Mutations in a minibinder against a siderophore-interacting protein

The target was the siderophore-interacting protein of Chitinophaga costaii.

Target sequence: MPRGKEIYKRNFACHMVIGDETSLGTALSIKAETEKHDRNFASIFELDDHEVLRELKLYGSHTTKNTAHKLTEQLDTLIKEGTIDPTATAFYITGNGATLQAVRQRLKQSGVANNQIVAQTYWIAGKKGL

Starting binder sequence: NKREELKKNLKKVRKDEKKFPKNVQKLIKRFDKEVKSKKFKKIPISLARAAVSLFQYLGEYAGDNKELEKAIKKVIDIIEDIIEKR

The predicted pose of the binder on its target:
Amino acid sequence: MPRGKEIYKRNFACHMVIGDETSLGTALSIKAETEKHDRNFASIFELDDHEVLRELKLYGSHTTKNTAHKLTEQLDTLIKEGTIDPTATAFYITGNGATLQAVRQRLKQSGVANNQIVAQTYWIAGKKGL
Amino acid sequence: NKREELKKNLKKVRKDEKKFPKNVQKLIKRFDKEVKSKKFKKIPISLARAAVSLFQYLGEYAGDNKELEKAIKKVIDIIEDIIEKR
């Protein structure tokens, strides 16, 4: 239930968006929130138009479309390098269902708890109270 | 006439563009140029999807401005229709 979201907001040092071009709004919202609260922001995007990322100043990792296995390989690399601490990170997974499933499985294999993973556009829904 | 309706609503959104982060303003301008070009129907799908995501994000900046909120929703609807038909 949405109540679990309170935990990841309060206590995680890093907030990571993993998605595609449909995730850009979510990523910008989360990045702005991390800046307000002096938290770290990270991202991996699966998209072909990398110019969009540069224009939005979303300088994280990226892969081309239809390369979900490369997306999980990049995630693994960031964890192994110590760039991302999986025990201190909230993960926001958006995009197509196949990508979501692959990333979720990989995070669970890496010991990431279910309450660290947001697999929906919950943030955007809360912001739609415009 | 989807193009003309899109132009109209983009103009309404851009009236308030100073409220938006500068990096988003640049991408809105890039998208606006594509809408006005003769190649409008051939806008890359990834750019159109990025635009939808960005306009959804811009809804956060509408506040109580109902006219801006309506224009943003109209832009999104039109772009999504364009994407679906391609």

All structures and binding outcomes here were computed, and none was checked by experiment.

The first mutant combined L27Q and E80K and was predicted to bind more tightly than the starting binder. Leu27 had rested against the target's Leu56; glutamine kept that contact and added a hydrogen bond to the target's Glu55. Binder position 80 made no lasting contact before or after, so L27Q was the likelier cause. This mutant became the parent, the design on which further mutations were made.

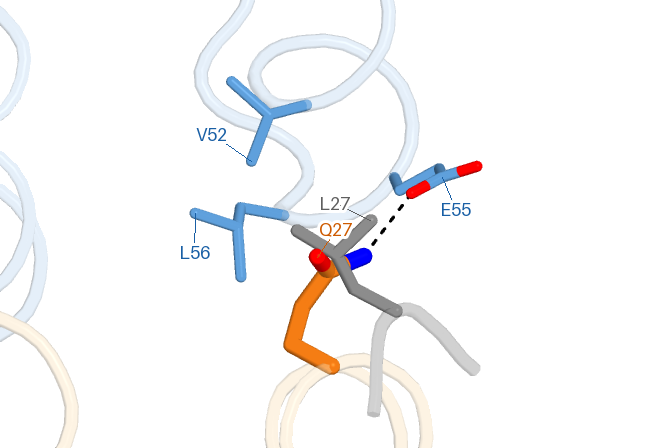
L27Q beside target Val52, Glu55 and Leu56, with the old side chain gray, the new one orange and target residues blue. Throughout, dashed lines are the polar contacts of just the one model drawn; the description keeps to bonds found in a majority of the models.

Q27E with L54I left predicted binding about the same, and the parent was kept. Both new side chains still touched the target's Leu56. Glu27 traded the hydrogen bond to target Glu55 for an encounter between like charges, while binder Glu60 gained contact with target Met1. Any repulsion was apparently small or offset.

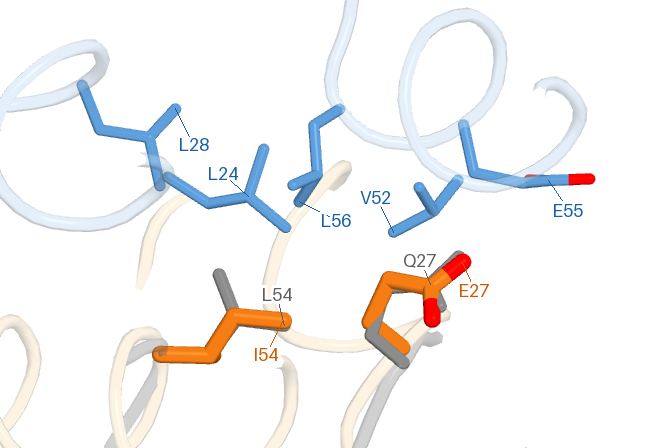
Q27E and L54I with target Leu24, Leu28, Val52, Glu55 and Leu56.

N23F with A50N was strongly disfavored by the calculation, which gave no reliable complex. Asn23 had lain against the target's Leu56 and hydrogen-bonded to its backbone, a bond that a phenylalanine side chain cannot make. Ala50 had only grazed target Glu21 and Leu24. Either the lost bond or added bulk could have been responsible.

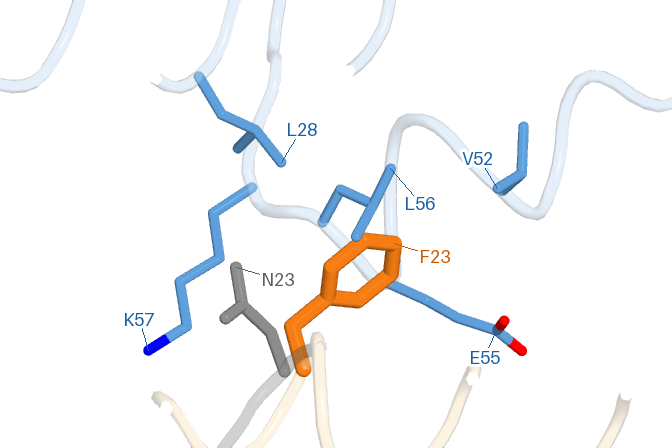
N23F overlaid on the parent's pose, with target Leu28, Val52, Glu55, Leu56 and Lys57.

L47R strengthened the modelled interaction and was carried forward. Neither side chain made steady contact with the target. Nearby, binder Ser46 and Ala50 gained contacts with target Asp48 and Glu21, respectively, while binder Arg49 lost its salt bridge to Glu21. A positive charge may have suited this acidic neighborhood, but no direct contact explained the gain.

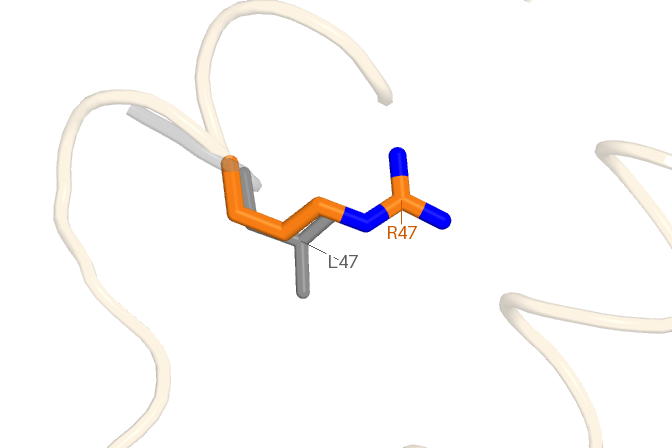
L47R, with no target residue near enough to draw.

S53Q sharply reduced predicted binding. Ser53 had nestled against the target's Thr22 and hydrogen-bonded to the backbone of Thr22, Leu24 and Gly25; with glutamine, the binder could not be placed reliably. Glutamine can also form hydrogen bonds, but it was probably too long for a site so close to the target's main chain.

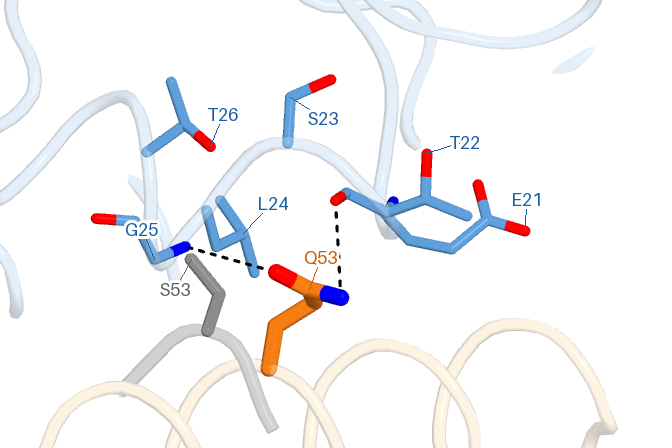
S53Q with target residues Glu21 through Thr26.

The mutant carrying L6I and S53K was predicted to bind far more weakly, with no dependable binding arrangement. Binder Leu6 had made no steady target contact, so suspicion fell on the lysine, which put a long, charged chain where the small serine had met the target's backbone.

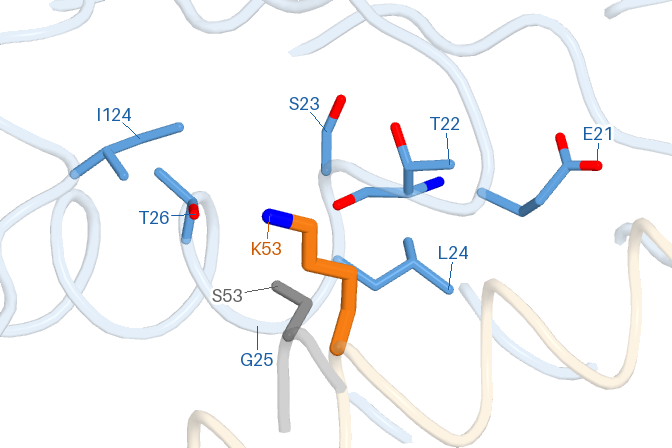
S53K with target Glu21 through Thr26 and Ile124.

Together, Q27H, S46Y and Y57H weakened the modelled interaction. His27 preserved the hydrogen bond to target Glu55. His57 kept the tyrosine's contacts with target Gly25, Leu28 and Ser29 and added hydrogen bonds to Ser29 and the Gly25 backbone. Tyr46, however, lost the serine's hydrogen bond to target Asp48, and binder Ala50 lost touch with target Glu21. Those losses may have outweighed the new bonds, though no mutation was tested separately.

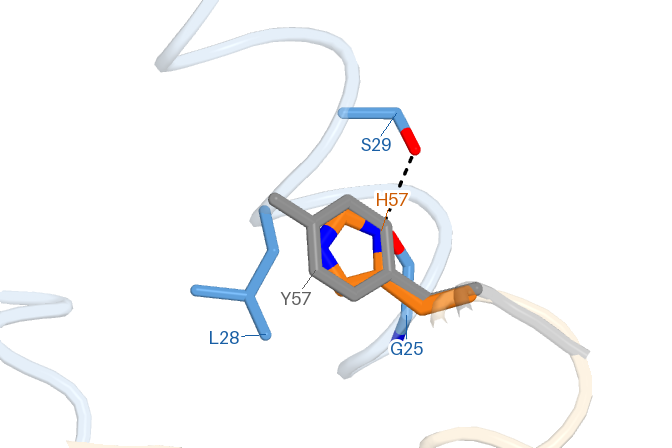
Y57H with target Gly25, Leu28 and Ser29.

The calculation strongly disfavored S53D and found no convincing complex. Aspartate is shorter than glutamine, but it still exceeds serine in size and lacks its hydrogen-bond donor. Crowding and the burial of a charge against the target's backbone were both plausible costs.

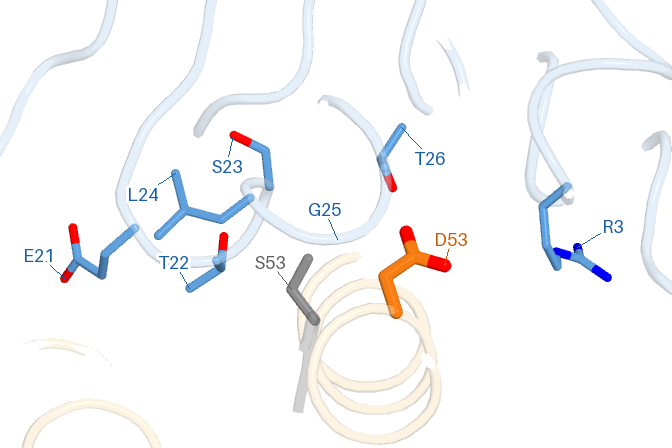
S53D with target Arg3 and Glu21 through Thr26.

With E84N, predicted binding was essentially unchanged, and the parent stayed. Asn84 retained a hydrogen bond to the backbone of target Gly129, although the bond from the binder's backbone to target Lys128 disappeared. The negative charge here seemed dispensable.

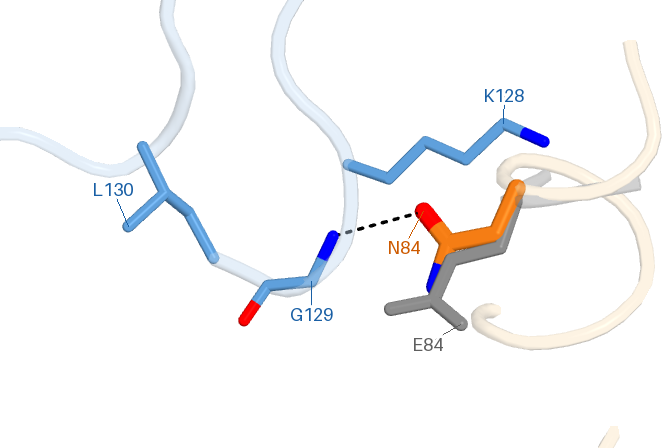
E84N with target Lys128, Gly129 and Leu130.

R30H with Y57I made the modelled interaction much weaker and left the binder's placement uncertain. In the starting design, Arg30 had formed salt bridges with target Asp49 and Glu55, which a shorter, mostly neutral histidine would struggle to replace. Isoleucine lacked the flat ring that Tyr57 had laid over target Gly25, Leu28 and Ser29. Either loss could have mattered.

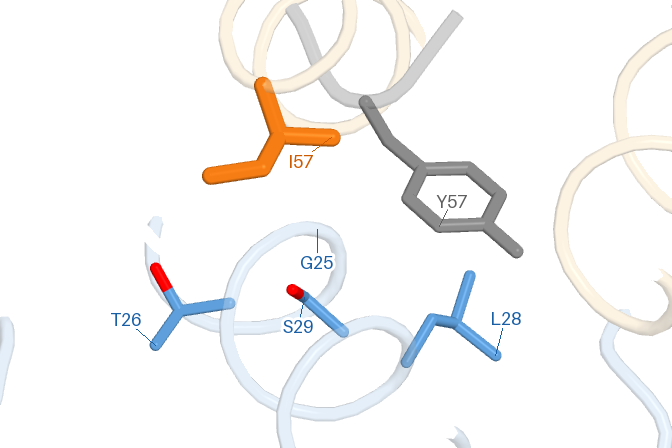
Y57I with target Gly25, Thr26, Leu28 and Ser29.

The combination of S46T, R49T and L54V was predicted to bind more weakly. Thr46 still touched target Glu21 but lost the hydrogen bond to Asp48, despite having a hydroxyl. Thr49 contacted target Glu21 and Thr22 but did not reach Trp123 as arginine had. Val54 stayed against target Leu56, while binder Ala50 parted from Glu21. The lost contacts suggested that shape and reach mattered at positions 46 and 49.

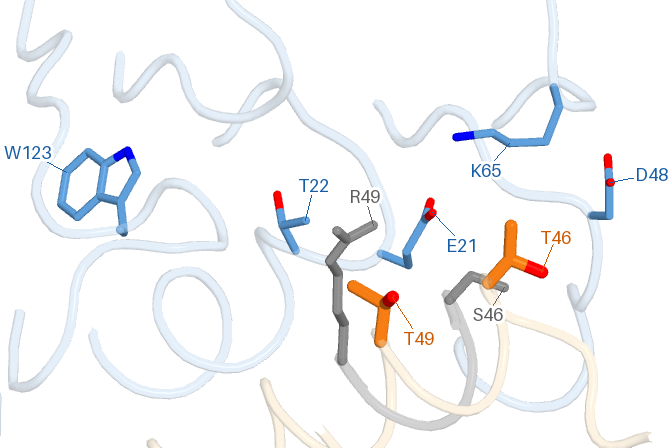
R49T and S46T with target Glu21, Thr22, Asp48, Lys65 and Trp123.

Q56M, Y61F and I83L together improved predicted binding, and all three entered the parent. Gln56 had brushed target Tyr122, whereas Met56 had no steady contact in this model; neither ring at position 61 had one either. Leu83 lightly touched target Gly129 and Leu130, and binder Glu84 settled against target Lys128. These modest shifts did not clearly explain the gain.

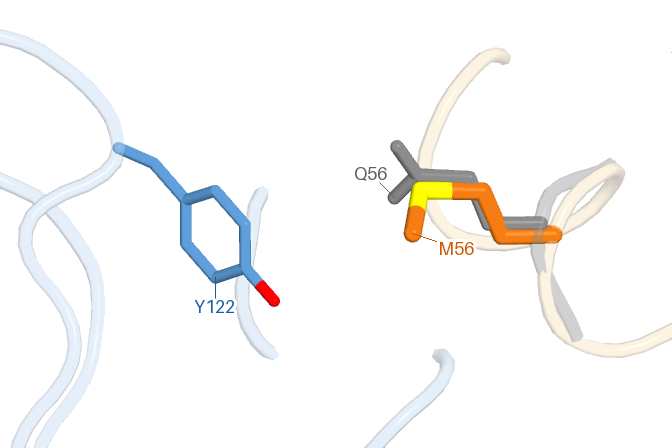
Q56M with target Tyr122.

Predicted binding fell steeply with R49Q, S53F and Y57V, and no trustworthy complex emerged. The mutant replaced an arginine that had touched target Thr22, Trp123 and Leu130, the serine bonded to the target's backbone, and the ring covering target Gly25. Given the earlier single mutations of Ser53, the bulky phenylalanine alone might have sufficed.

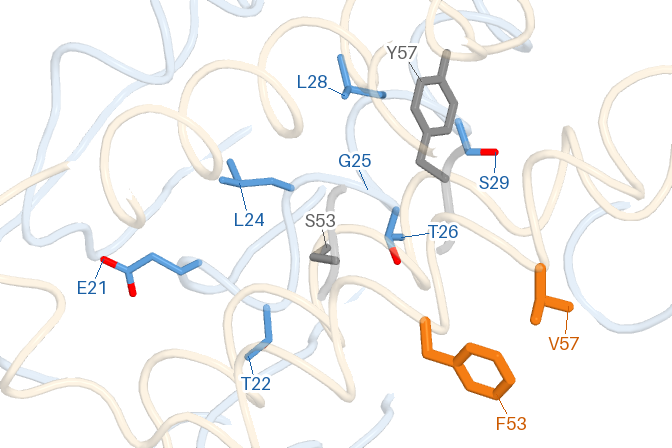
S53F and Y57V overlaid on the parent's pose, with target residues including Thr22, Gly25, Leu28 and Ser29.

Q27L, which restored the starting leucine, was disfavored by the calculation. Contact with target Leu56 survived, but the hydrogen bond to Glu55 did not. Elsewhere, binder Arg47 and Arg49 gained salt bridges to target Asp49 and Glu21, while binder Ser46 and Ala50 lost their contacts with Asp48 and Glu21. This reversal isolated the value of glutamine over leucine. Since glutamate had been tolerated alongside L54I, polarity may have mattered more than that particular hydrogen bond.

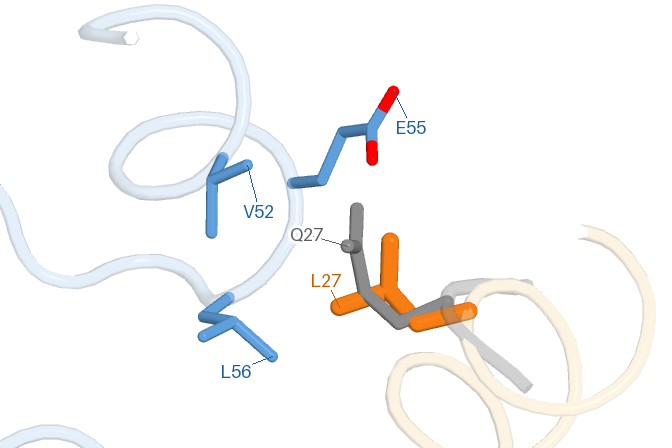
Q27L with target Val52, Glu55 and Leu56.

V52A was favored by the calculation and gave the new parent. The binder's Val52 had pressed against target Leu130, which alanine only skimmed. Less contact was therefore no penalty here, perhaps because the smaller side chain let the end of the target chain sit more comfortably among neighboring binder residues.

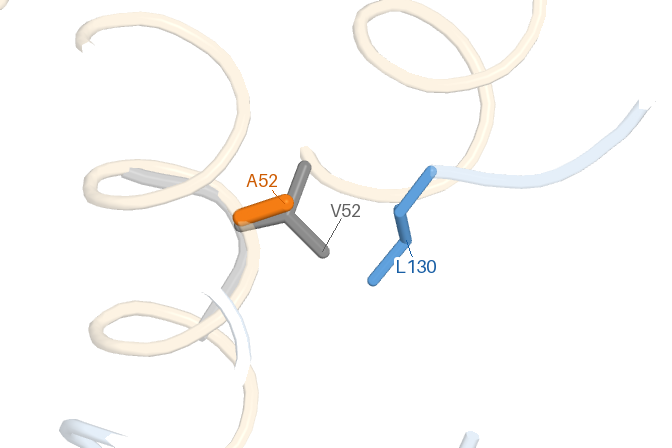
V52A with target Leu130.

A50K with E84L reduced predicted binding. Binder position 50 switched its contact from target Glu21 to Leu24, and position 84 from target Lys128 to Leu130. Binder Arg49 gained a salt bridge to Glu21, but Ser46 lost its hold on target Asp48, and Gln27 no longer touched target Leu56. The long lysine may have nudged the binder out of position, although its effect was not isolated.

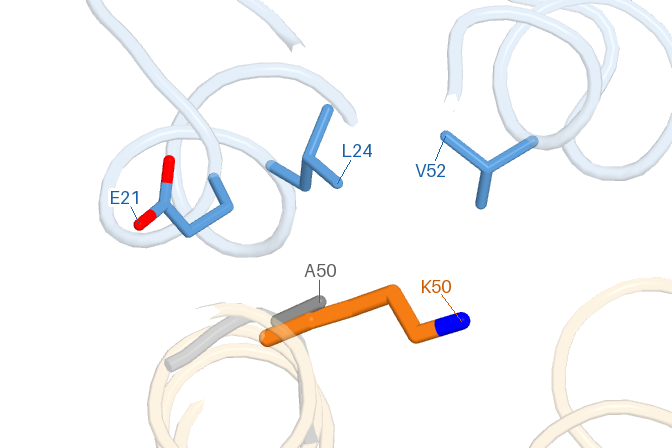
A50K with target Glu21, Leu24 and Val52.

With Y57K, E60D and L83M, the modelled interaction became far weaker, and the binder had no well-defined placement. Lysine removed the aromatic face over target Gly25, Leu28 and Ser29. Aspartate may have been too short to keep Glu60's hydrogen bond to Ser29, and methionine replaced a leucine that had leaned on target Leu130. Their contributions could not be separated.

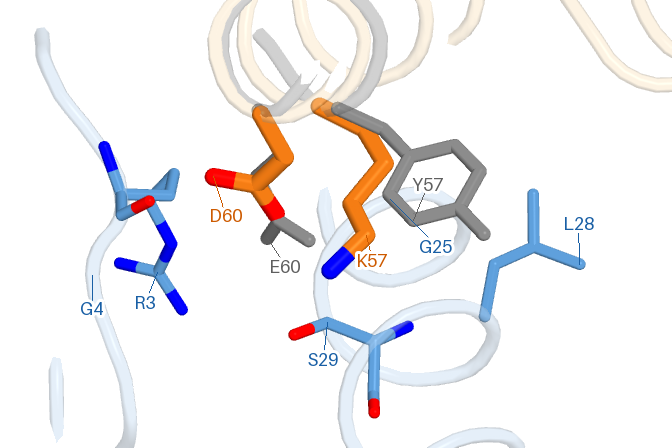
Y57K and E60D overlaid on the parent's pose, with target Arg3, Gly4, Gly25, Leu28 and Ser29.

The Y57D and K80L mutant was predicted to bind much more weakly and yielded no reliable complex. Binder Lys80 had made no lasting target contact, making Y57D the likelier cause. A small carboxylate was presumably a poor substitute for a broad ring on an uncharged patch of target helix.

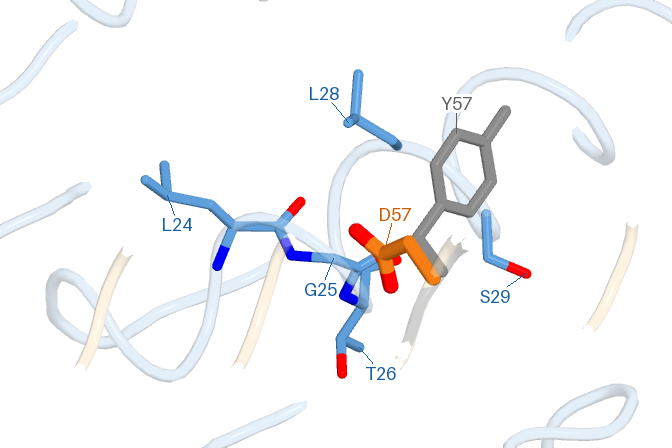
Y57D overlaid on the parent's pose, with target Leu24, Gly25, Thr26, Leu28 and Ser29.

S46K, R49Y and M56I together were heavily disfavored, leaving the modelled binding arrangement unresolved. In the parent, Ser46 hydrogen-bonded to target Asp48, and Arg49 lay against target Thr22, Trp123 and Leu130 while bonding to the Leu130 backbone. Met56 by then touched target Tyr122 and Leu130. Each mutation thus reshaped a contacting side chain, and none could be singled out.

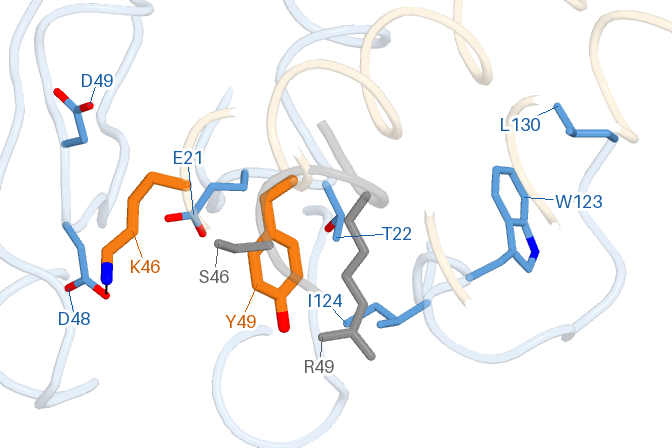
R49Y and S46K with target residues including Thr22, Asp48, Trp123 and Leu130.

The best design overall was the parent produced by V52A. It carried L27Q, L47R, V52A, Q56M, Y61F, E80K and I83L, had a confidently modelled interface, and was predicted to bind far more tightly than the starting binder.

Final binder sequence: NKREELKKNLKKVRKDEKKFPKNVQKQIKRFDKEVKSKKFKKIPISRARAAASLFMYLGEFAGDNKELEKAIKKVIDIIKDILEKR

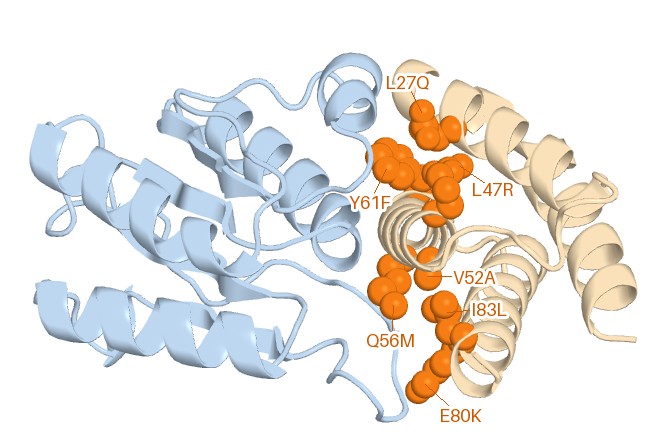
The final complex, with the target pale blue, the binder pale orange and side chains that differ from the start as orange spheres.

The predictions favored an interface centered on the binder's third helix. The clearest requirement was a small serine at 53, bonded to the backbone of target Thr22, Leu24 and Gly25. Evidence from combined mutations also supported tyrosine at 57 over target Gly25, Leu28 and Ser29, serine at 46 beside target Asp48, and a long arginine at 49 reaching target Trp123 and Leu130. On the second helix, polar Asn23, Gln27 and Arg30 engaged target Glu55 and Leu56. Arginine was preferred to leucine at binder position 47, and alanine to valine at 52, while Met56, Phe61 and Leu83 were favored as a group. The calculations argued against larger or charged residues at 53, leucine at 27 and, less directly, nonaromatic residues at 57 or extra bulk at 46 and 50.